# Mutating a minibinder against catechol 1,2-dioxygenase

The surface that this binder covers on Sinorhizobium catechol 1,2-dioxygenase is made almost entirely of loops, with aromatic rings and prolines set among polar and charged side chains. The binder has 64 residues and lays two helices across this patch. All structures and binding outcomes here are computed predictions, not measurements.

Target sequence: MSTPQQTQGPFYRPNAPQRNDLTADAGSRRWFSLRGFVFDTGCRPVPEAMVEIWHADERGEYDNDGYRWRAYQLTDDAGRWGFDTILTQHYSFRTAHYHIRVQPRGGEVLTTQLYFPDHPRNHGDRLFDPRLVMALDDDRSTGRFDFVVPSL

Starting binder: SILEYLYDLRSKAYDKFLKIYELYSQKVQNNLELSNKNAKELKKYEKAHDKTMDKIEKLIKKYS

Here is the predicted structure of the unmutated complex.
Amino acid sequence: MSTPQQTQGPFYRPNAPQRNDLTADAGSRRWFSLRGFVFDTGCRPVPEAMVEIWHADERGEYDNDGYRWRAYQLTDDAGRWGFDTILTQHYSFRTAHYHIRVQPRGGEVLTTQLYFPDHPRNHGDRLFDPRLVMALDDDRSTGRFDFVVPSL
Amino acid sequence: SILEYLYDLRSKAYDKFLKIYELYSQKVQNNLELSNKNAKELKKYEKAHDKTMDKIEKLIKKYS
């Protein structure tokens, strides 16, 4: 089944730079890495899919004037994607999350969000979806999630 | 009961802000140039919402 859609939210900015390393501006902030693949509903890897990320900083604040914590990339021949960034923070009514857009070449945009397991704010966030929870590595510095998009 | 009333008030306040949040999501989706004005407007609603939720949560604790 395809990965669930979620609201884009009010803080998306178009024209994010193409990059997979967002840590140049991290300073002393906690790093966090996201990794995964894009597959279609036939379980085939999807190369050259656009994967875009944006998220709040460690204070729960989005950069609405620039492009900190915003990026896109294309998946490789195996459908692999990944970002190195900072650990995001919950804000207001939202548990901690990363916004993601995925678009296979010639396909529709999947807009969704990724969540942490066991975050204390998950229960109180009506947008939280347990199908969108990342699997964390043992050191809890990398989250893994595979997107599934409709076959073209 | 007072707690039932407070839980209902919390739920309604949440729903009201969620509608505003989604309205601003739609504005961004329909206008590819994000403006600082829209972000500033949403931040005002967010601050008001957070203050309201803080008051409700304190009352819930008081009567729990």

At the start, the binder's first helix runs from target R126 and L127, past target F93, to the target loop spanning T7 to Y12. Its second helix meets target P10, F11 and S92. Below, target residues are always marked as such, and all others belong to the binder. Each variant is made from the baseline, the best design so far, and compared with it.

## D50S

Q: Would the D50S variant be predicted to bind the target less well than the starting design?

A: No, about as well, and the baseline stays. D50 lies against target S92 and hydrogen-bonds to it, whereas serine makes no lasting contact. Either that bond matters little, or new contacts elsewhere compensate: the S11 backbone bonds to target R126, and Y21 meets target R94.

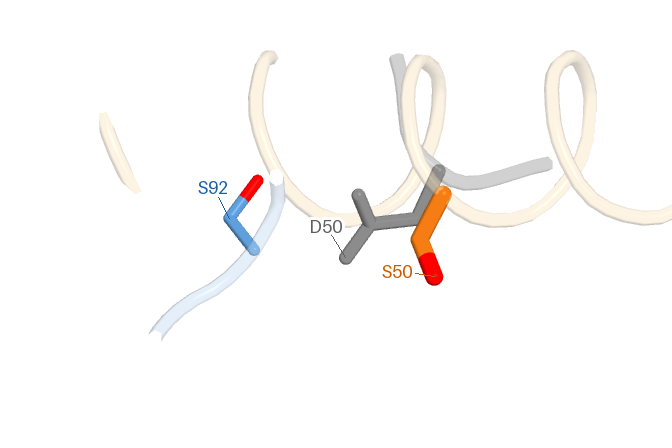
D50S beside target S92, with the old side chain in gray, the new one in orange and the target in blue. These views use one predicted model apiece and draw its polar contacts as dashes; the text follows the consensus of the predictions, so the two can differ.

## L18M

Q: With L18M in place, would the binder be expected to hold the target more firmly?

A: No, about as firmly as before, so L18 remains. Methionine rests on target F93 and L127 just as leucine does, suggesting that either hydrophobic side chain can fill this space.

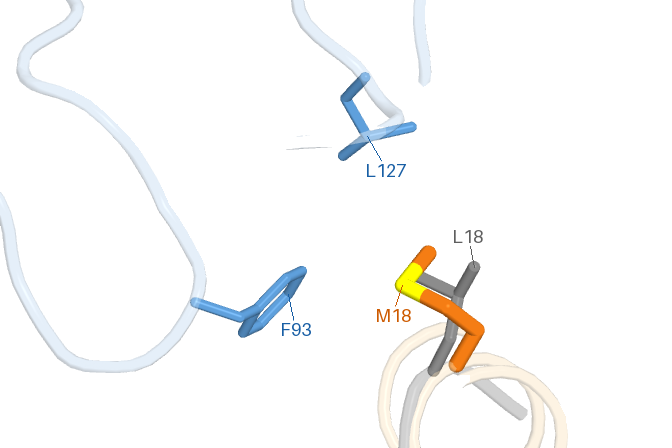
L18M with target F93 and L127.

## S25K

Q: Will the target be bound less tightly in the model after S25K?

A: Yes, far less tightly, and the mutation is dropped. S25 sits against target G9, while the lysine variant has no reliably modelled position on the target. Glycine lets a helix approach closely, so there is probably too little room for a long, charged side chain.

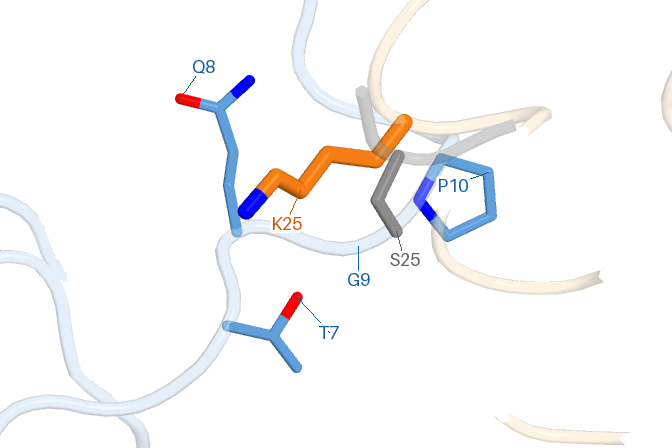
S25K with target T7, Q8, G9 and P10.

## Y14L+L42F

Q: Does Y14L+L42F give the target a stronger predicted partner than the baseline?

A: Yes, a far stronger one, which becomes the baseline. On the first helix, L14 keeps tyrosine's packing against target F93 and R126 but gives up its hydrogen bond to the target R126 backbone. On the second, F42 covers target P10 and F11 as leucine does, and an aromatic face may suit those two rings better.

Elsewhere, Y21 gains a hydrogen bond to target R94 and contact with target L127, L18 shifts from target L127 to target R126, and E22 stops packing against target T7. Neither mutation is tested alone, so the credit cannot be divided.

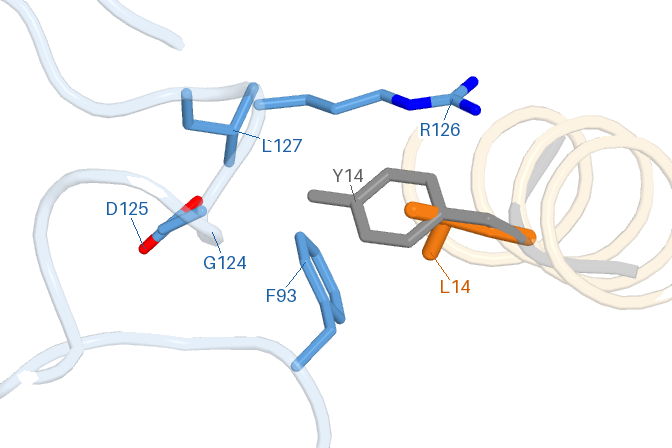
Y14L with target F93, R126, L127 and neighbouring residues.

## Y24R+A39K

Q: Would one expect the Y24R+A39K variant to bind less well than the baseline?

A: Yes, much weaker binding is expected, and the pair is discarded. In the baseline, Y24 only grazes target G9 and P10, while A39 tucks against target F11 and N64. The variant cannot be placed with confidence. Lysine may overfill alanine's space, although the arginine could also be responsible.

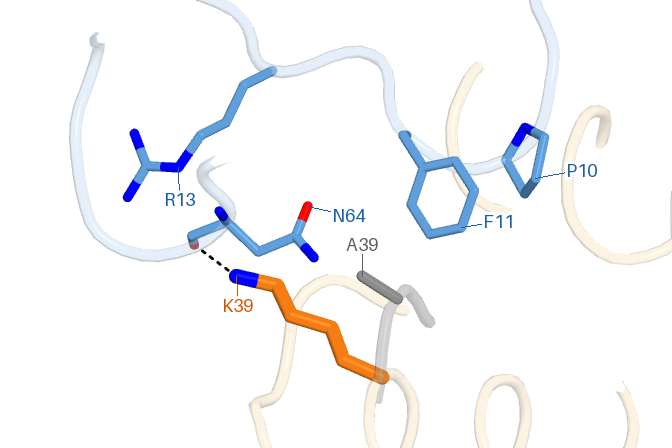
A39K with target P10, F11, R13 and N64.

## E22R+E46Y

Q: Would E22R+E46Y be predicted to bind less well than the baseline?

A: Yes, less well, so both glutamates stay. R22 trades a hydrogen bond to target T7 for a glancing contact with target L127. Y46 reaches beyond target S92 to target F11 and Y91, while K43 loses its contact with target F11. The ring may displace a useful neighbour, but the two mutations' effects are not separated.

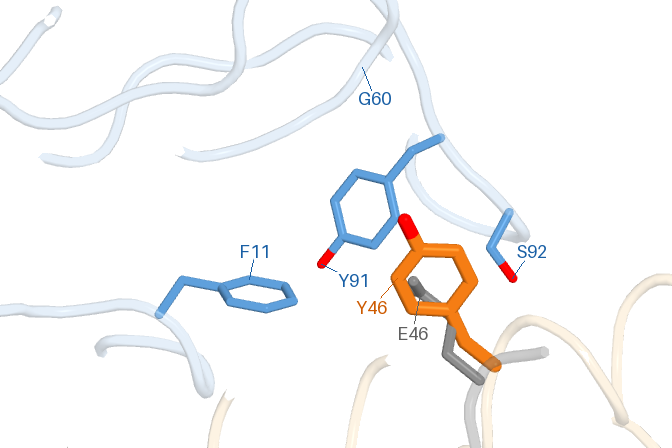
E46Y with target F11, G60, Y91 and S92.

## L18G

Q: If the binder carried L18G, would its modelled hold be firmer?

A: No, it would be looser, and leucine is retained. L18 presses against target F93 and R126, whereas glycine scarcely reaches the latter. S11 also loses a hydrogen bond to target R126, and L14 leaves target F93. Glycine probably opens a gap and may destabilize the helix.

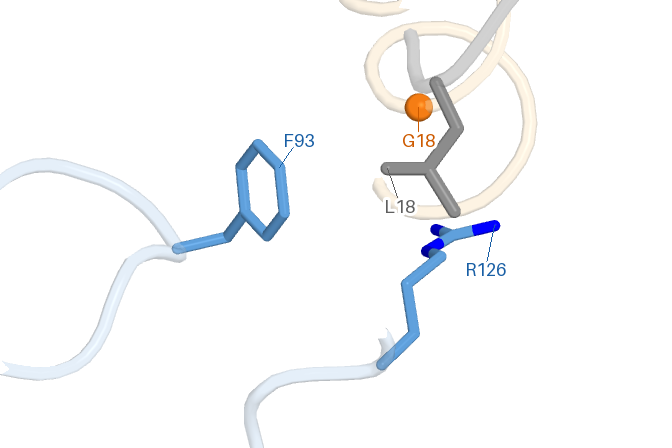
L18G with target F93 and R126.

## E22L+Q26F

Q: Will predicted binding be less tight after E22L+Q26F?

A: No, about equally tight, and the baseline is unchanged. L22 replaces the hydrogen bond to target T7 with packing, while position 26 has no persistent contact in either form. L18, L32 and N36 gain packing with target L127, Y12 and N64, respectively, but N36 loses its bond to target R13 and A39 leaves target N64. These shifts may cancel out.

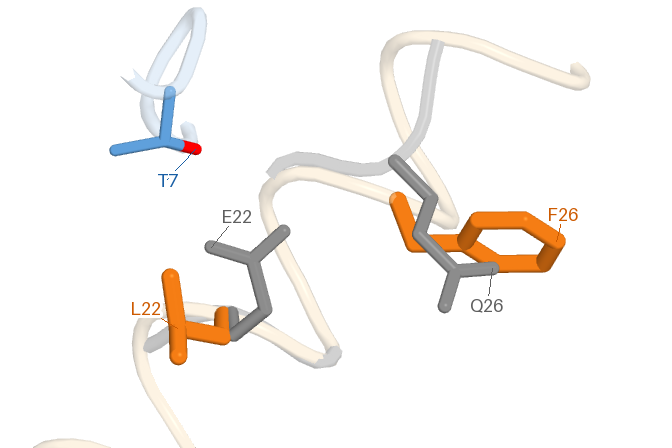
E22L+Q26F with target T7.

## Y24L+E46H

Q: Does Y24L+E46H give the target a stronger partner in the model?

A: No, a far weaker one, which is set aside. Position 24 stays at the fringe, near target P10. H46 packs against and hydrogen-bonds to target Y91 and S92, where glutamate only lies against the latter, and S35 gains a bond to the target Y12 backbone. However, L14 loses target F93 and R126, and A39 loses target N64. The local gains may come at the expense of the overall fit.

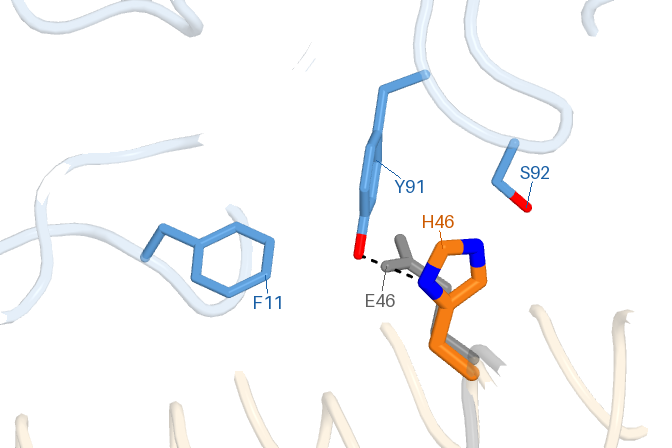
E46H with target F11, Y91 and S92.

## A39L+F42I

Q: Would one anticipate poorer binding from A39L+F42I than from the baseline?

A: Yes, far poorer binding is predicted, and neither mutation is kept. A39 and F42 both lie against target F11, with A39 also meeting target N64 and F42 meeting target P10. No dependable arrangement emerges for the variant. Crowding at position 39 and loss of the ring at 42 are both plausible causes.

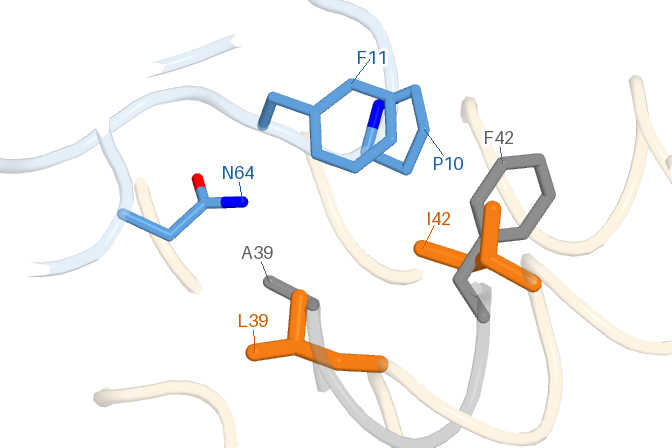
A39L+F42I laid onto the baseline's pose, with target P10, F11 and N64.

## S11D

Q: Would the S11D variant be expected to bind less well than the baseline?

A: No, about as well, and S11 stays. Serine hydrogen-bonds to target R126 through both backbone and side chain, whereas aspartate only brushes it despite their opposite charges. Those bonds appear dispensable.

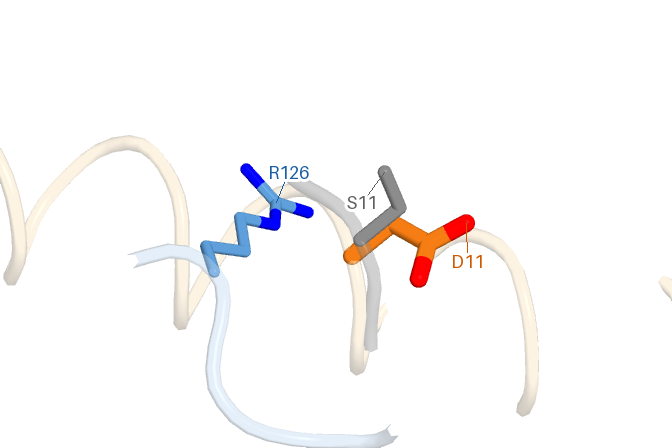
S11D with target R126.

## N36S

Q: With N36S, would the binder be predicted to hold on more firmly?

A: Yes, more firmly, and this variant becomes the baseline. Near the start of the second helix, serine preserves asparagine's hydrogen bond to target R13 and adds one to the target N64 backbone. K40 also forms a salt bridge with target D65. The shorter side chain may let the helix settle closer to this loop.

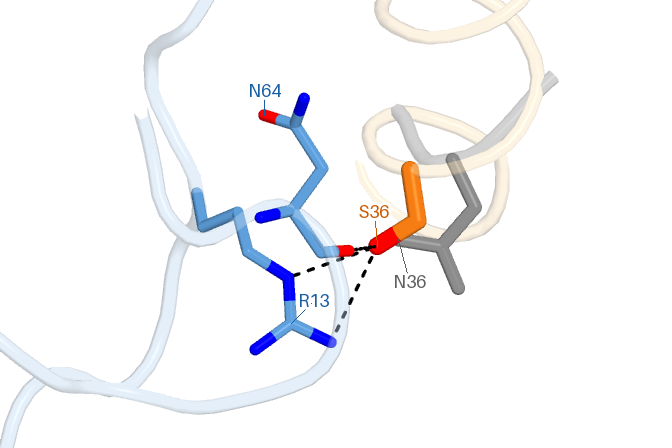
N36S with target R13 and N64.

## L32P

Q: Will the modelled target be bound less tightly after L32P?

A: No, more tightly, so P32 is carried forward. In the loop between the helices, leucine touches target Y12 and P14, and proline keeps only the latter. Meanwhile, Q29 meets target Q8, S35 meets target R13, and S36 switches a hydrogen bond from target R13 to target D65. Proline restricts the backbone and may hold the turn in a shape that positions its neighbours well.

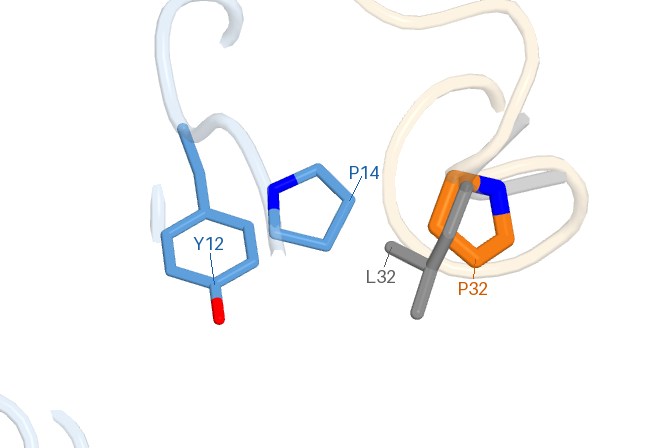
L32P with target Y12 and P14.

## L14M+A39L

Q: Is L14M+A39L predicted to give the target a stronger partner?

A: No, a weaker one, and the baseline stands. Both positions keep their partners: target F93 and R126 for M14, and target F11 and N64 for L39. Yet V28, Q29 and P32 lose contact with target Y12, Q8 and P14, respectively. Extra bulk at 39 may lift this end of the binder, though methionine could contribute.

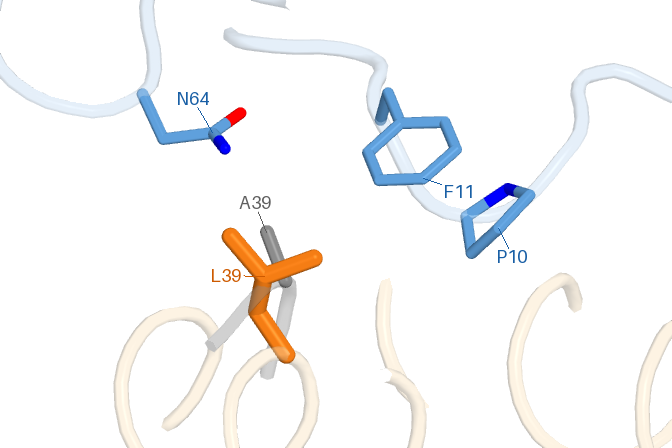
A39L with target P10, F11 and N64.

## D15T

Q: Would one expect D15T to bind less well than the baseline?

A: No, comparable binding is expected, and D15 remains. Its salt bridge with target R126 becomes a hydrogen bond from threonine, and Q29 slips away from target Q8. A neutral polar partner seems sufficient here.

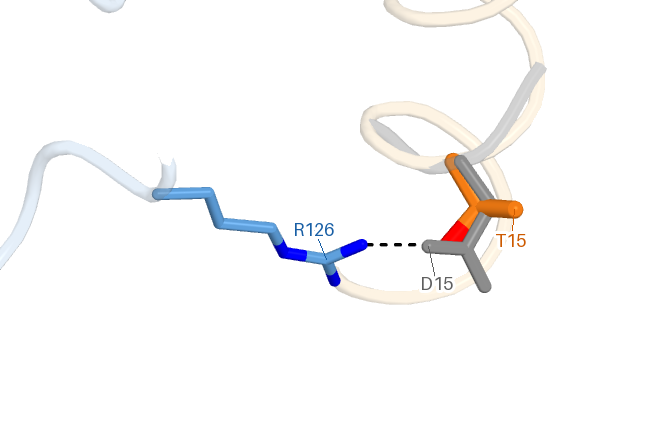
D15T with target R126.

## P32V

Q: Would the P32V variant bind less well in the model?

A: Yes, less well, so proline stays. Valine still touches target P14, but Q29 loses target Q8. D15T loses that same contact without a clear penalty, so contacts alone do not explain the result. Proline's backbone constraint is a likelier factor.

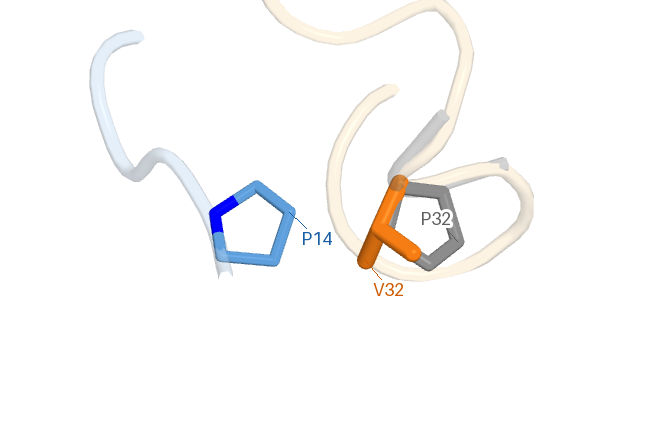
P32V with target P14.

## Y24F

Q: If Y24F were introduced, would the predicted hold be firmer?

A: No, about as firm as before, and Y24 is retained. Either ring only skims target P10, so the tyrosine hydroxyl appears to add little.

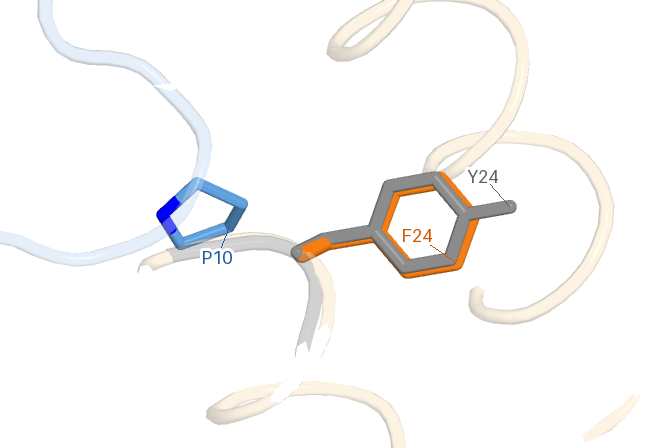
Y24F with target P10.

## S36T

Q: Will computed binding be less tight after S36T?

A: No, about equally tight, and S36 stays. Threonine keeps the bond to the target N64 backbone, packs against that residue, and bonds to target R13 instead of target D65. Either small hydroxyl side chain seems to suit this polar site.

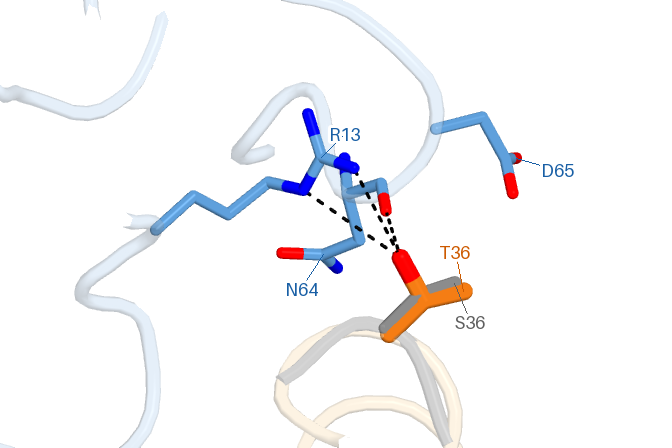
S36T with target R13, N64 and D65.

## E46W

Q: Does E46W give the target a stronger predicted partner than the baseline?

A: No, a far weaker one, and it is not adopted. Tryptophan retains glutamate's contact with target S92 and adds target F11 and Y91, so the contacts do not explain the drop. The ring may be too bulky, or the negative charge may matter. Either reading fits the variants containing E46Y and E46H, and here position 46 changes alone.

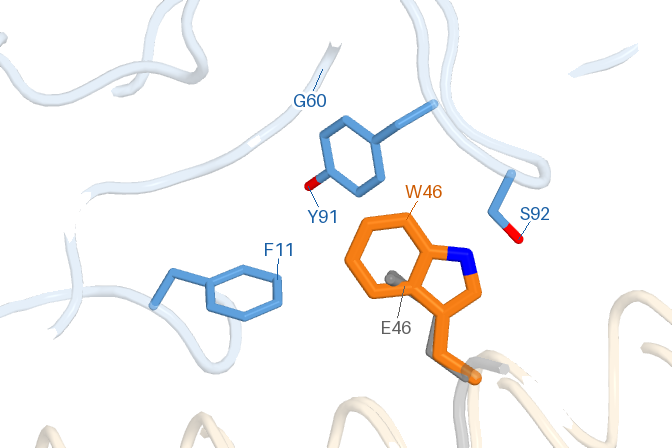
E46W with target F11, G60, Y91 and S92.

## The resulting design

The best design overall is Y14L+L32P+N36S+L42F, which is predicted to bind far better than the start and has a confidently modelled interface.

Final sequence: SILEYLYDLRSKALDKFLKIYELYSQKVQNNPELSSKNAKEFKKYEKAHDKTMDKIEKLIKKYS

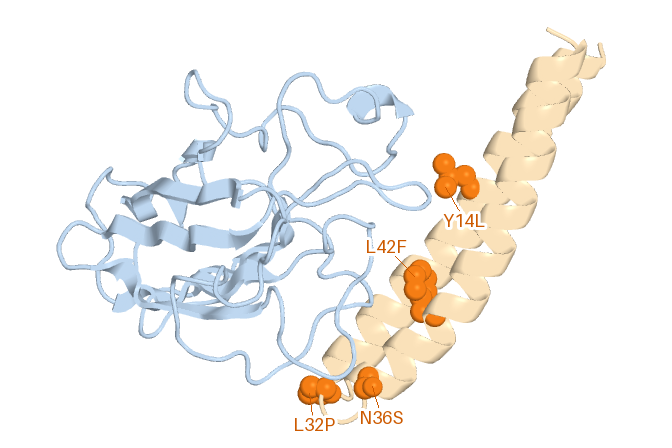
The whole final complex, with the target in pale blue, the binder in pale orange and side chains that differ from the start as orange spheres.

## What this target wants from a binder

The predictions favor hydrophobic cover over two patches. L14, F17, L18 and Y21 gather around target F93, with methionine also acceptable at 18. Y21, V28, A39 and F42 cover the target stretch from G9 to Y12. Leucine at 14 and phenylalanine at 42 are supported as a pair.

Around the turn, the predictions favor proline at 32 and serine or threonine at 36, facing target R13, N64 and D65, with K40 supplying a salt bridge. The polar contacts at positions 11, 15, 22 and 50 appear more forgiving.

They also favor keeping S25 and A39 small and retaining glutamate at 46, although the evidence at 39 comes only from paired mutations. The changes to avoid are glycine at 18, lysine at 25, long side chains at 39 and aromatic rings at 46, even where a larger residue touches more of the target.